Editing a minibinder against a MogA/MoaB family protein

The binder covers a mostly helical surface of its target, a MogA/MoaB family molybdenum cofactor biosynthesis protein from Microbacteriaceae. Arginines and lysines line much of this surface, beside a nonpolar patch formed by a proline and a leucine. Every structure here, and the effect of every edit, comes from computer prediction rather than measurement.

Target sequence: MNTAKDTQHPSSVDAQRSSLEVAVVTVSDRSAAGERDDLSGPAAREVLEAAGFRVSFVATVPDSRKQIRQTVKEAIDSGVAAILLTGGTGIAPRDKTPQAVAPLLTMQLPGIGEELRRRGVAAGAPGALLSRGFGGIIREKGKYEVLVIAAPGSVGGAKDGAELLVQLGRHAAHQLAGGDHGAGDGASI

Starting binder, 65 residues: MLYLDLLENMSPEDKKEYEAFKEENKARLLRENPGASEEDIDDKLDDLLTPFVHEKAAERERRAA

The two are predicted to dock like this:
């Protein structure tokens, strides 16, 4: 066994060293109305910034499908590579993040939602199983390629979502950018 | 494709169909759900509009291919 082979090619290091711009969107009627301090968005932002991501878009929006969608569009237009939404993923009548955002996804990544639920349960919150948290990609070739994670609105859930974004975001951005095989015929699929 | 971009960039024909579909179904939903809030009606309508928009986008892609 020879650890000298672990000296890696620059392309892997370059992907890990790139700074990604990300959005943090808090979905909460009370926070948007100023009736409750948003603790989850700042907690998620702290995790992301400590890992070298640039949080370049921050918003707090009510549990409204239209406003959530408009805010996602604004975040994409701002040039972010990923969006973390926190809140609106439960089963209460005002929990609307899945209905607002899932129709925008061009690829679903069901493992993200499964991992969010698993982490919540492992942290002692069996109610995490009632979360409809999810992940996916919003992609238009040549315009934008965005990883989306919708996490629970609790501080712990928002941190879990941010940690997944840290673990996945650079690899996802690299894969989406490296889909260049098939020049002249992008239809390998 | 971003759902909002699809709505903004519909052809005049598709936009006319979308608005007609929206108006007819909103009128029906209001009749069937007396006392529902405007937001509740809009959410029910959105459940119908989302697949309509996706189907129009798919038709556009088929025509362009």
């Amino acid at each position: 066994m020879n650890t000298a082979k672990d000296t890696q090619h620059p392309s892997s290091v370059d992907a890990q060293r790139s700074s990604l711009e990300v959005a943090v969107v808090t979905v909460s009627d009370r926070s948007a109305a100023g009736e409750r301090d948003d603790l989850s968005g700042p907690a998620a932002r702290e995790v992301l910034e400590a890992a070298g991501f640039r949080v370049s878009f921050v918003a707090t929006v009510p549990d409204s499908r239209k406003q959530i969608r408009q805010t996602v569009k604004e975040a994409i237009d701002s040039g972010v590579a990923a969006i973390l939404l926190t809140g609106g993923t439960g089963i209460a009548p005002r929990d609307k993040t899945p209905q607002a955002v899932a129709p925008l996804l061009t690829m679903q990544l069901p493992g993200i939602g499964e991992e969010l639920r698993r982490r919540g349960v492992a942290a002692g919150a069996p109610g995490a199983l009632l979360s409809r948290g999810f992940g996916g990609i919003i992609r238009e070739k040549g315009k934008y390629e965005v990883l989306v994670i919708a996490a629970p609105g609790s501080v712990g859930g928002a941190k879990d979502g941010a940690e997944l974004l840290v673990q996945l975001g650079r690899h996802a951005a690299h894969q989406l950018a490296g889909g260049d095989h098939g020049a002249g015929d992008g239809a390998s699929i | 494709m971003l759902y909002l971009d699809l709505l903004e960039n519909m052809s005049p024909e598709d936009k006319k169909e979308y608005e007609a579909f929206k108006e007819e179904n909103k009128a029906r939903l209001l009749r069937e759900n007396p006392g529902a809030s405007e937001e509740d009606i809009d959410d029910k309508l959105d459940d119908l509009l989302t697949p309509f928009v996706h189907e129009k986008a798919a038709e556009r892609e088929r025509r362009a291919a």

At the start, the binder's N-terminal residues lie against the target's Arg69, Lys73 and Leu104. Its third helix presents acidic side chains to the target's Arg65, Lys66, Arg69, Arg94 and Lys96, then passes over Pro103. Each round edits the best binder so far, called the template, and is compared with it.

Round 1 makes Leu4→Trp in the first helix, and the design ranks better. Leucine rests against the target's Arg69 and Lys73, whereas tryptophan keeps Lys73 and reaches Ile76 and Leu104. The broad indole ring plausibly covers more nonpolar surface, though the binder's Leu2 also shifts, leaving the target's Lys73 and Leu104 for Glu140. This design becomes the template.

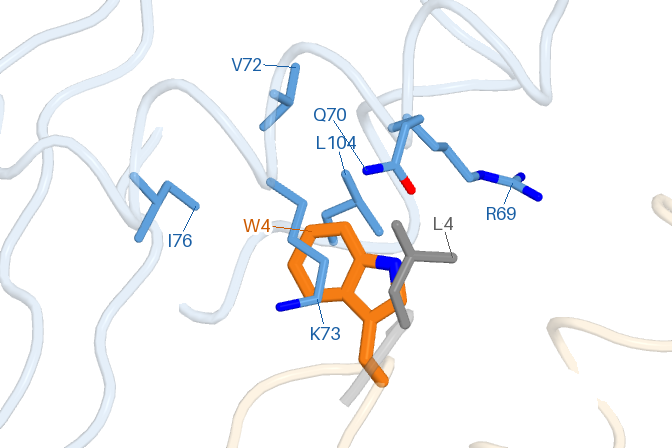
Leu4→Trp near the target's Arg69, Lys73, Ile76 and Leu104, with the old side chain gray, the new one orange and target residues blue. In every panel, a dashed line is a polar contact in that particular model; a bond that most other predictions lack is treated as absent in the text.

Round 2 combines Leu2→Arg, Asp5→Asn and Asp46→Leu, and predicted affinity is far lower. The model cannot place this binder reliably. In the template, Leu2 touches the target's Glu140 and Tyr144, Asp5 sits near the like-charged Glu140, and Asp46 forms salt bridges with Arg65 and Arg69. Putting leucine between those arginines is a reasonable suspect, but the edits cannot be separated. All are dropped.

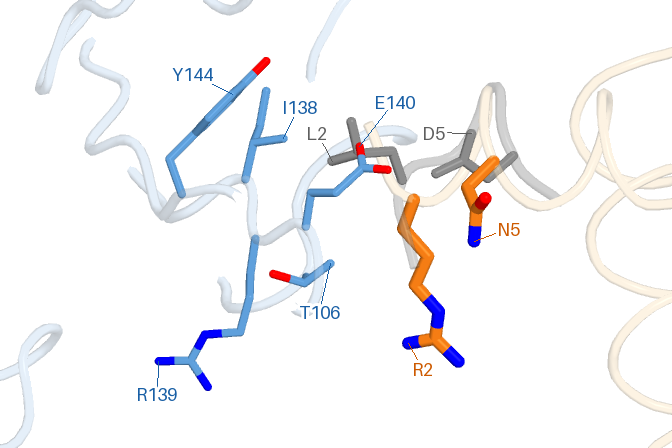
Leu2→Arg and Asp5→Asn, with the target's Thr106, Ile138, Glu140 and Tyr144.

Round 3 tries Tyr3→Leu, which is expected to hurt. Tyrosine lies against the target's Leu104, while the smaller leucine only grazes it. The binder's His54 also loses its hydrogen bond to the backbone of the target's Pro103. In this setting leucine seems to cover the patch less well, and Tyr3 stays.

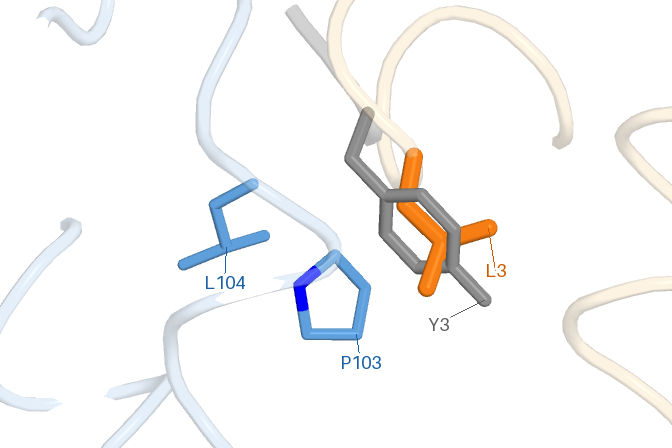
Tyr3→Leu beside the target's Pro103 and Leu104.

Round 4 brings Leu2→Asn, Thr50→Val and His54→Phe, which together are expected to enhance affinity. Position 2, in the N-terminal loop, moves from the target's Glu140 and Tyr144 to Leu104, where asparagine hydrogen-bonds to the backbone. In the third helix, Val50 and Phe54 both rest on the target's Pro103, although the histidine's hydrogen bond is gone. The binder's Tyr3 shifts onto that proline too, making a backbone-to-backbone hydrogen bond with it. Nonpolar groups around a proline ring make chemical sense, but no single edit can take the credit. All three enter the template.

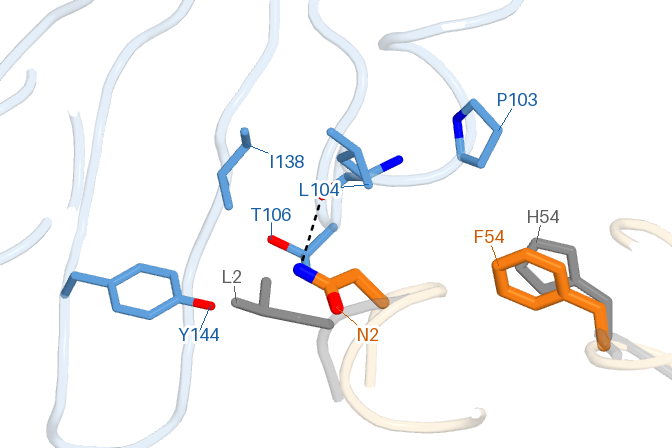
Leu2→Asn and His54→Phe near the target's Pro103, Leu104 and Tyr144, with the old binder laid onto the new pose.

With Tyr3→Ala, Val50→Phe and Phe54→Ser in round 5, the design is less likely to bind, by the model. Ala3 keeps the backbone bond and contact with the target's Pro103, and Phe50 touches both Pro103 and Arg69. Ser54, however, has no lasting contact, and the binder's Trp4 slips off the target's Arg69 and Val72. Lost nonpolar cover or crowding by Phe50 could be responsible. The template is unchanged.

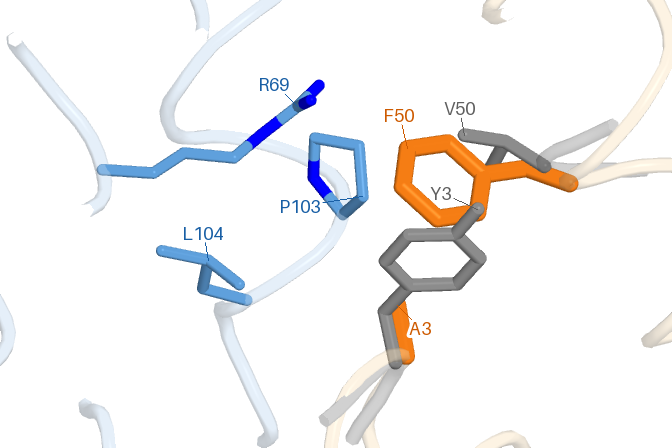
Tyr3→Ala and Val50→Phe, with the target's Arg69, Pro103 and Leu104.

Round 6 makes Glu38→Ala, and the ranking hardly moves. Neither side chain at this third-helix position has steady contact with the target, so this charge appears dispensable. The edit is not kept.

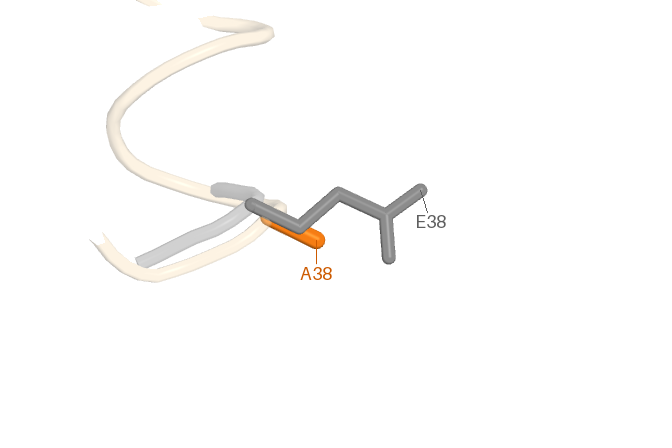
Glu38→Ala, with no target residue close enough to be drawn.

Round 7 tests Trp4→Leu, leaving predicted affinity about the same. Tryptophan here spans the target's Arg69, Val72, Lys73, Ile76 and Leu104, while leucine holds only Lys73 and Leu104. The binder's Asp5 gains a hydrogen bond to the target's Tyr144, which may compensate. The advantage of tryptophan in round 1 therefore seems to depend on its surroundings. Trp4 remains in the template.

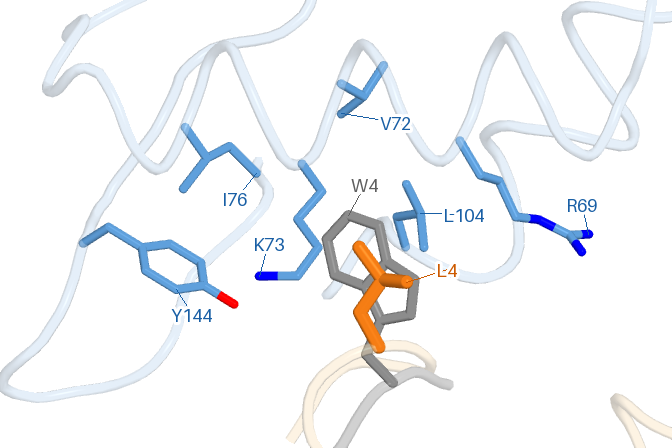
Trp4→Leu among the target's Arg69, Val72, Lys73, Ile76 and Leu104.

In round 8, Asn2→Phe with Tyr3→Met ranks far worse. Phe2 touches the target's Leu104, Ile138 and Tyr144 but loses the hydrogen bond to the Leu104 backbone. Met3 moves from the target's Pro103 to Leu104, giving up its own backbone bond. The added nonpolar contact apparently cannot replace the polar links that position the N-terminus. Both edits are discarded.

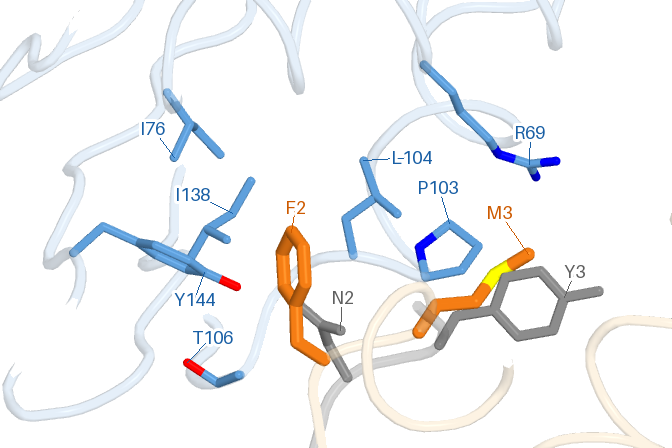
Asn2→Phe and Tyr3→Met, with the target's Pro103, Leu104, Ile138 and Tyr144.

Round 9 pairs Trp4→Leu with Asp5→Thr and ranks about level with the template. Leu4 again holds only the target's Lys73 and Leu104. Threonine replaces a like-charge encounter with the target's Glu140 by a hydrogen bond, and the binder's Glu8 gains a salt bridge to Lys73. These look favorable, yet leucine alone gives a similar outcome, so they seem to add little. Neither edit is adopted.

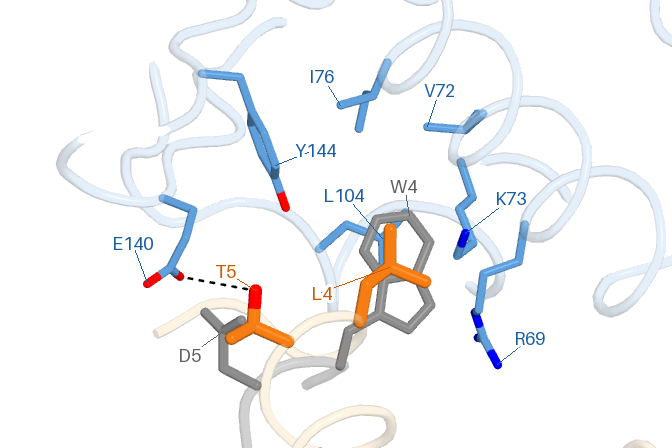
Trp4→Leu and Asp5→Thr near the target's Lys73, Leu104 and Glu140.

Round 10 introduces Tyr3→Leu and Lys15→Arg, and predicted affinity is higher. Like tyrosine, Leu3 rests on the target's Pro103 and bonds to its backbone. Position 15, in the second helix, has no steady target contact before or after, and the binder's Trp4 loses touch with the target's Arg69. The contacts do not explain the gain. Leu3 now sits differently than in round 3, which may matter, but Arg15 could also contribute. Both are carried forward.

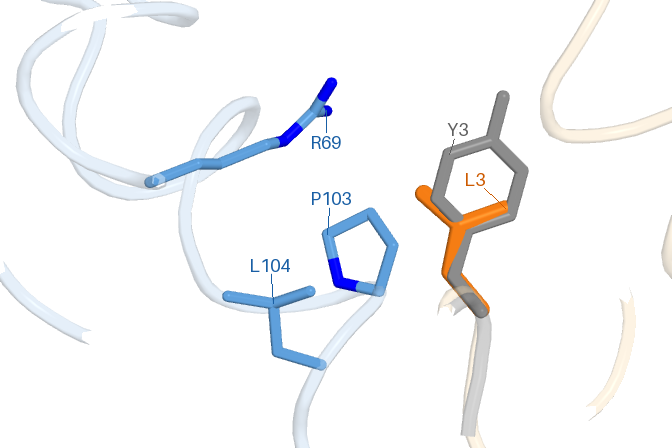
Tyr3→Leu with the target's Arg69, Pro103 and Leu104.

Asp47→Ala, in round 11, is expected to reduce affinity. This third-helix aspartate forms a salt bridge with the target's Arg65, which alanine scarcely reaches. The binder's Glu39 also loses its bridge to the target's Lys96, while Asp42 gains one to Lys66. The charge at 47 probably helps hold the helix against the basic surface, and it is retained.

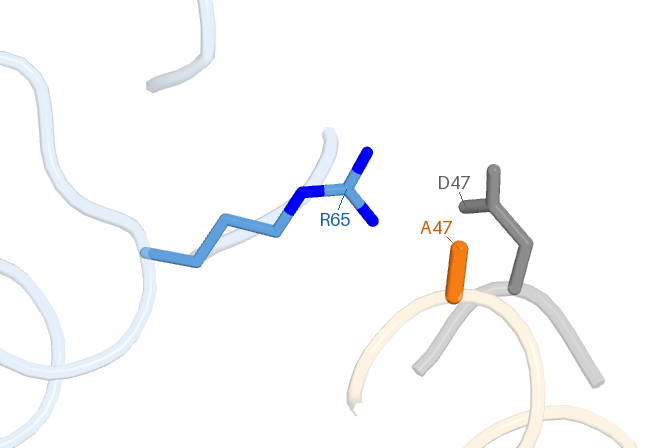
Asp47→Ala opposite the target's Arg65.

Round 12 makes Asn2→Glu and Glu39→Asp, and the pair ranks worse. Glu2 still touches the target's Leu104 and Thr106, but without the hydrogen bond to the Leu104 backbone. Glu39 bridges to the target's Arg94 and Lys96, whereas the shorter Asp39 only hydrogen-bonds to Ser64. The binder's Asp40 takes over Arg94, and Asp42 pairs with the target's Lys66, without rescuing the design. Either edit could be the cause, and neither is kept.

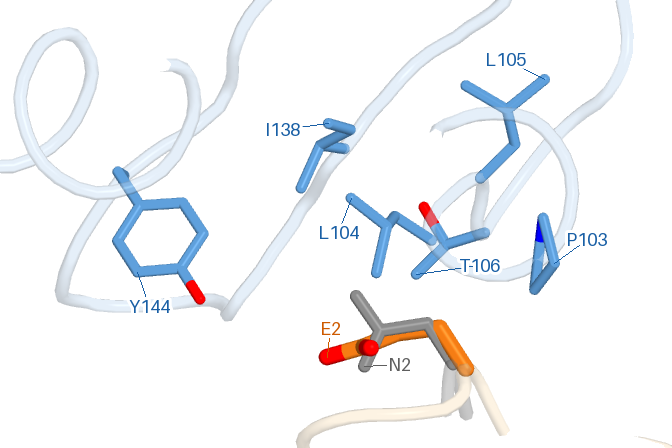
Asn2→Glu near the target's Pro103, Leu104 and Thr106.

Round 13 applies Asp43→Thr, Asp46→Glu and Asp47→Gly, making the design far less likely to bind, by the model. No dependable pose emerges. In the template these aspartates all pair with the target's Arg65, with Asp43 also reaching Lys96 and Asp46 reaching Arg69. Removing two charges and lengthening the third side chain presumably breaks up this network, though the share of each edit is unknown. The template stands.

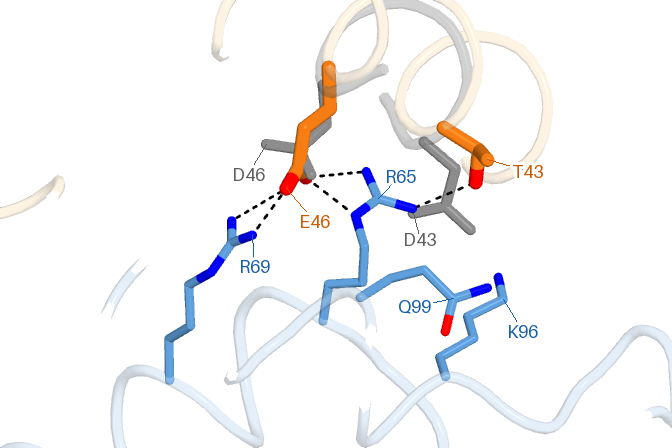
Asp43→Thr and Asp46→Glu facing the target's Arg65, Arg69 and Lys96.

Round 14 tries Trp4→Ile, and predicted affinity is lower. Isoleucine keeps the target's Lys73 and Leu104 but gives up Val72 and Ile76. The binder's Asn2 also trades its bond to the target's Leu104 backbone for one to Tyr144. Size alone is an unlikely explanation, since leucine is tolerated in the previous template. Isoleucine's branching near the backbone may suit this helix less well and disturb the N-terminus. Trp4 stays.

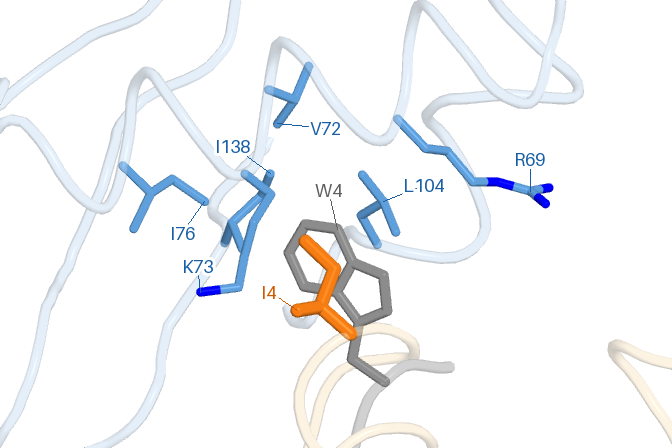
Trp4→Ile among the target's Val72, Lys73, Ile76 and Leu104.

Round 15 makes Asp46→Gln alone, which is expected to hurt greatly. Glutamine still touches the target's Arg65 and hydrogen-bonds to Arg69, but a neutral amide cannot keep the salt bridges to them. The binder's Glu39 also loses its bridge to the target's Lys96. This suggests that the site needs a negative charge, not just a polar group, and it fits the suspicion from round 2. The edit is rejected.

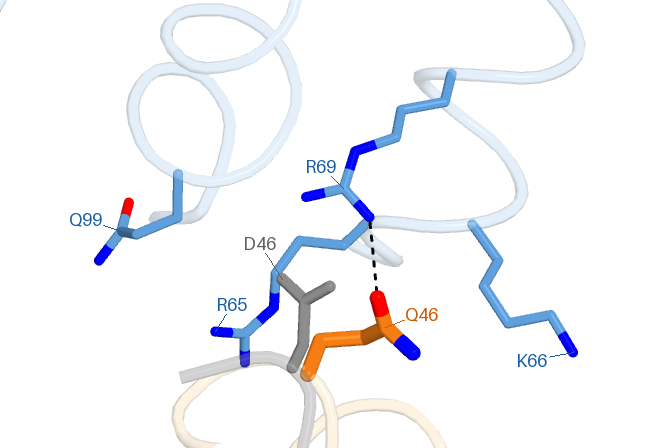
Asp46→Gln with the target's Arg65, Lys66 and Arg69.

In round 16, Asp47→Gly ranks far worse. As with alanine, the salt bridge to the target's Arg65 disappears, along with that between the binder's Glu39 and the target's Lys96. The larger penalty may reflect glycine's flexibility, which tends to destabilize helices. Asp47 is kept.

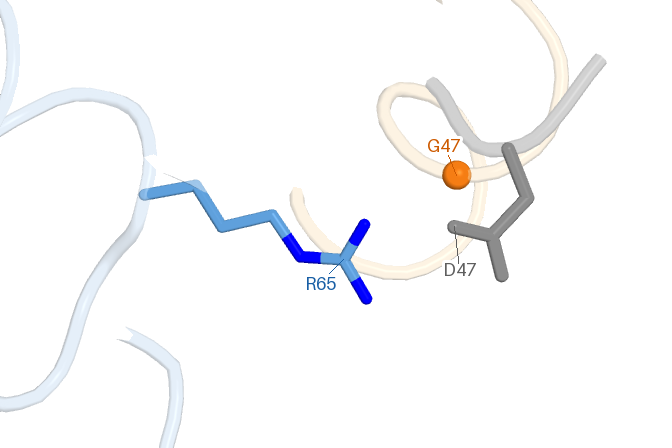
Asp47→Gly opposite the target's Arg65.

Round 17 combines Asn2→Phe and Leu3→Gly, and predicted affinity falls sharply. Phe2 lies on the target's Pro103 and Leu104 without asparagine's hydrogen bond. Gly3 loses both its backbone bond and its packing with Pro103, only brushing Leu104 and Thr106. As in round 8, the N-terminus loses its polar anchors, although the blame cannot be divided between the edits. Neither is carried forward.

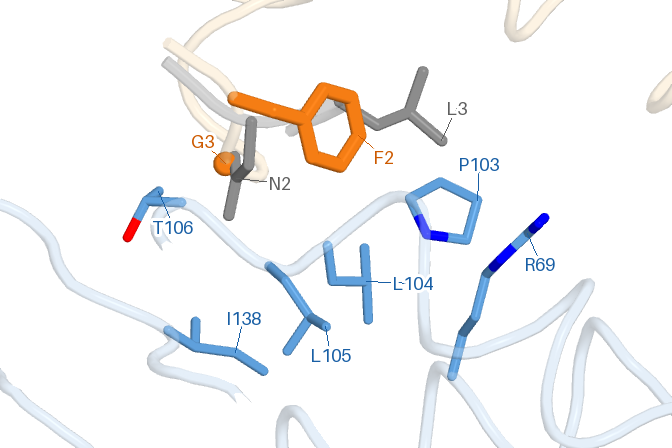
Asn2→Phe and Leu3→Gly near the target's Pro103, Leu104 and Thr106.

The best design overall comes from round 10 and carries Leu2→Asn, Tyr3→Leu, Leu4→Trp, Lys15→Arg, Thr50→Val and His54→Phe. It ranks far better than the start, and its interface is predicted with confidence.

Final binder: MNLWDLLENMSPEDRKEYEAFKEENKARLLRENPGASEEDIDDKLDDLLVPFVFEKAAERERRAA

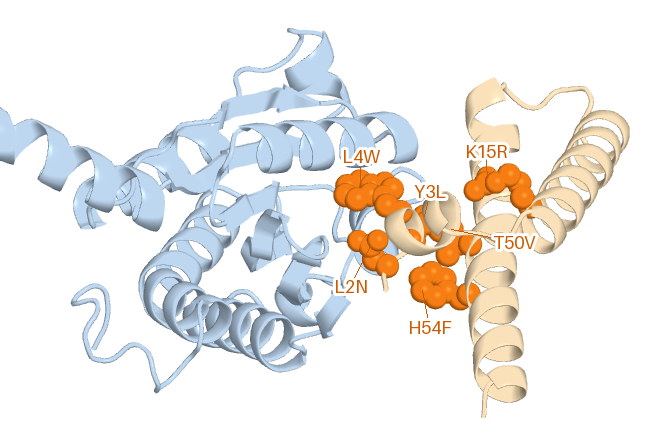
The whole final complex, with the target pale blue, the binder pale orange and side chains that differ from the start as orange spheres.

Against this target, the predictions favor an acidic helix face joined to a nonpolar patch. The binder's Glu39, Asp43, Asp46 and Asp47 meet the target's Arg65, Arg69, Arg94 and Lys96. The evidence for keeping aspartate is clearest at 46 and 47, where single edits isolate it.

At the binder's N-terminus, the predictions favor Asn2 bonding to the target's Leu104 backbone, and a residue at 3, here leucine, that packs on Pro103 and bonds to its backbone. Position 4 suits tryptophan across the target's Val72, Lys73, Ile76 and Leu104, with leucine comparable in one template. The binder's Val50 adds compact nonpolar cover on the target's Pro103. Phe54 arrives with it, but is not a steady contact in the final model.

The changes to avoid, by these predictions, are neutral residues at 46 or 47, glycine in the contact helices, isoleucine at 4, and N-terminal edits that sacrifice the hydrogen bonds to the target's backbone.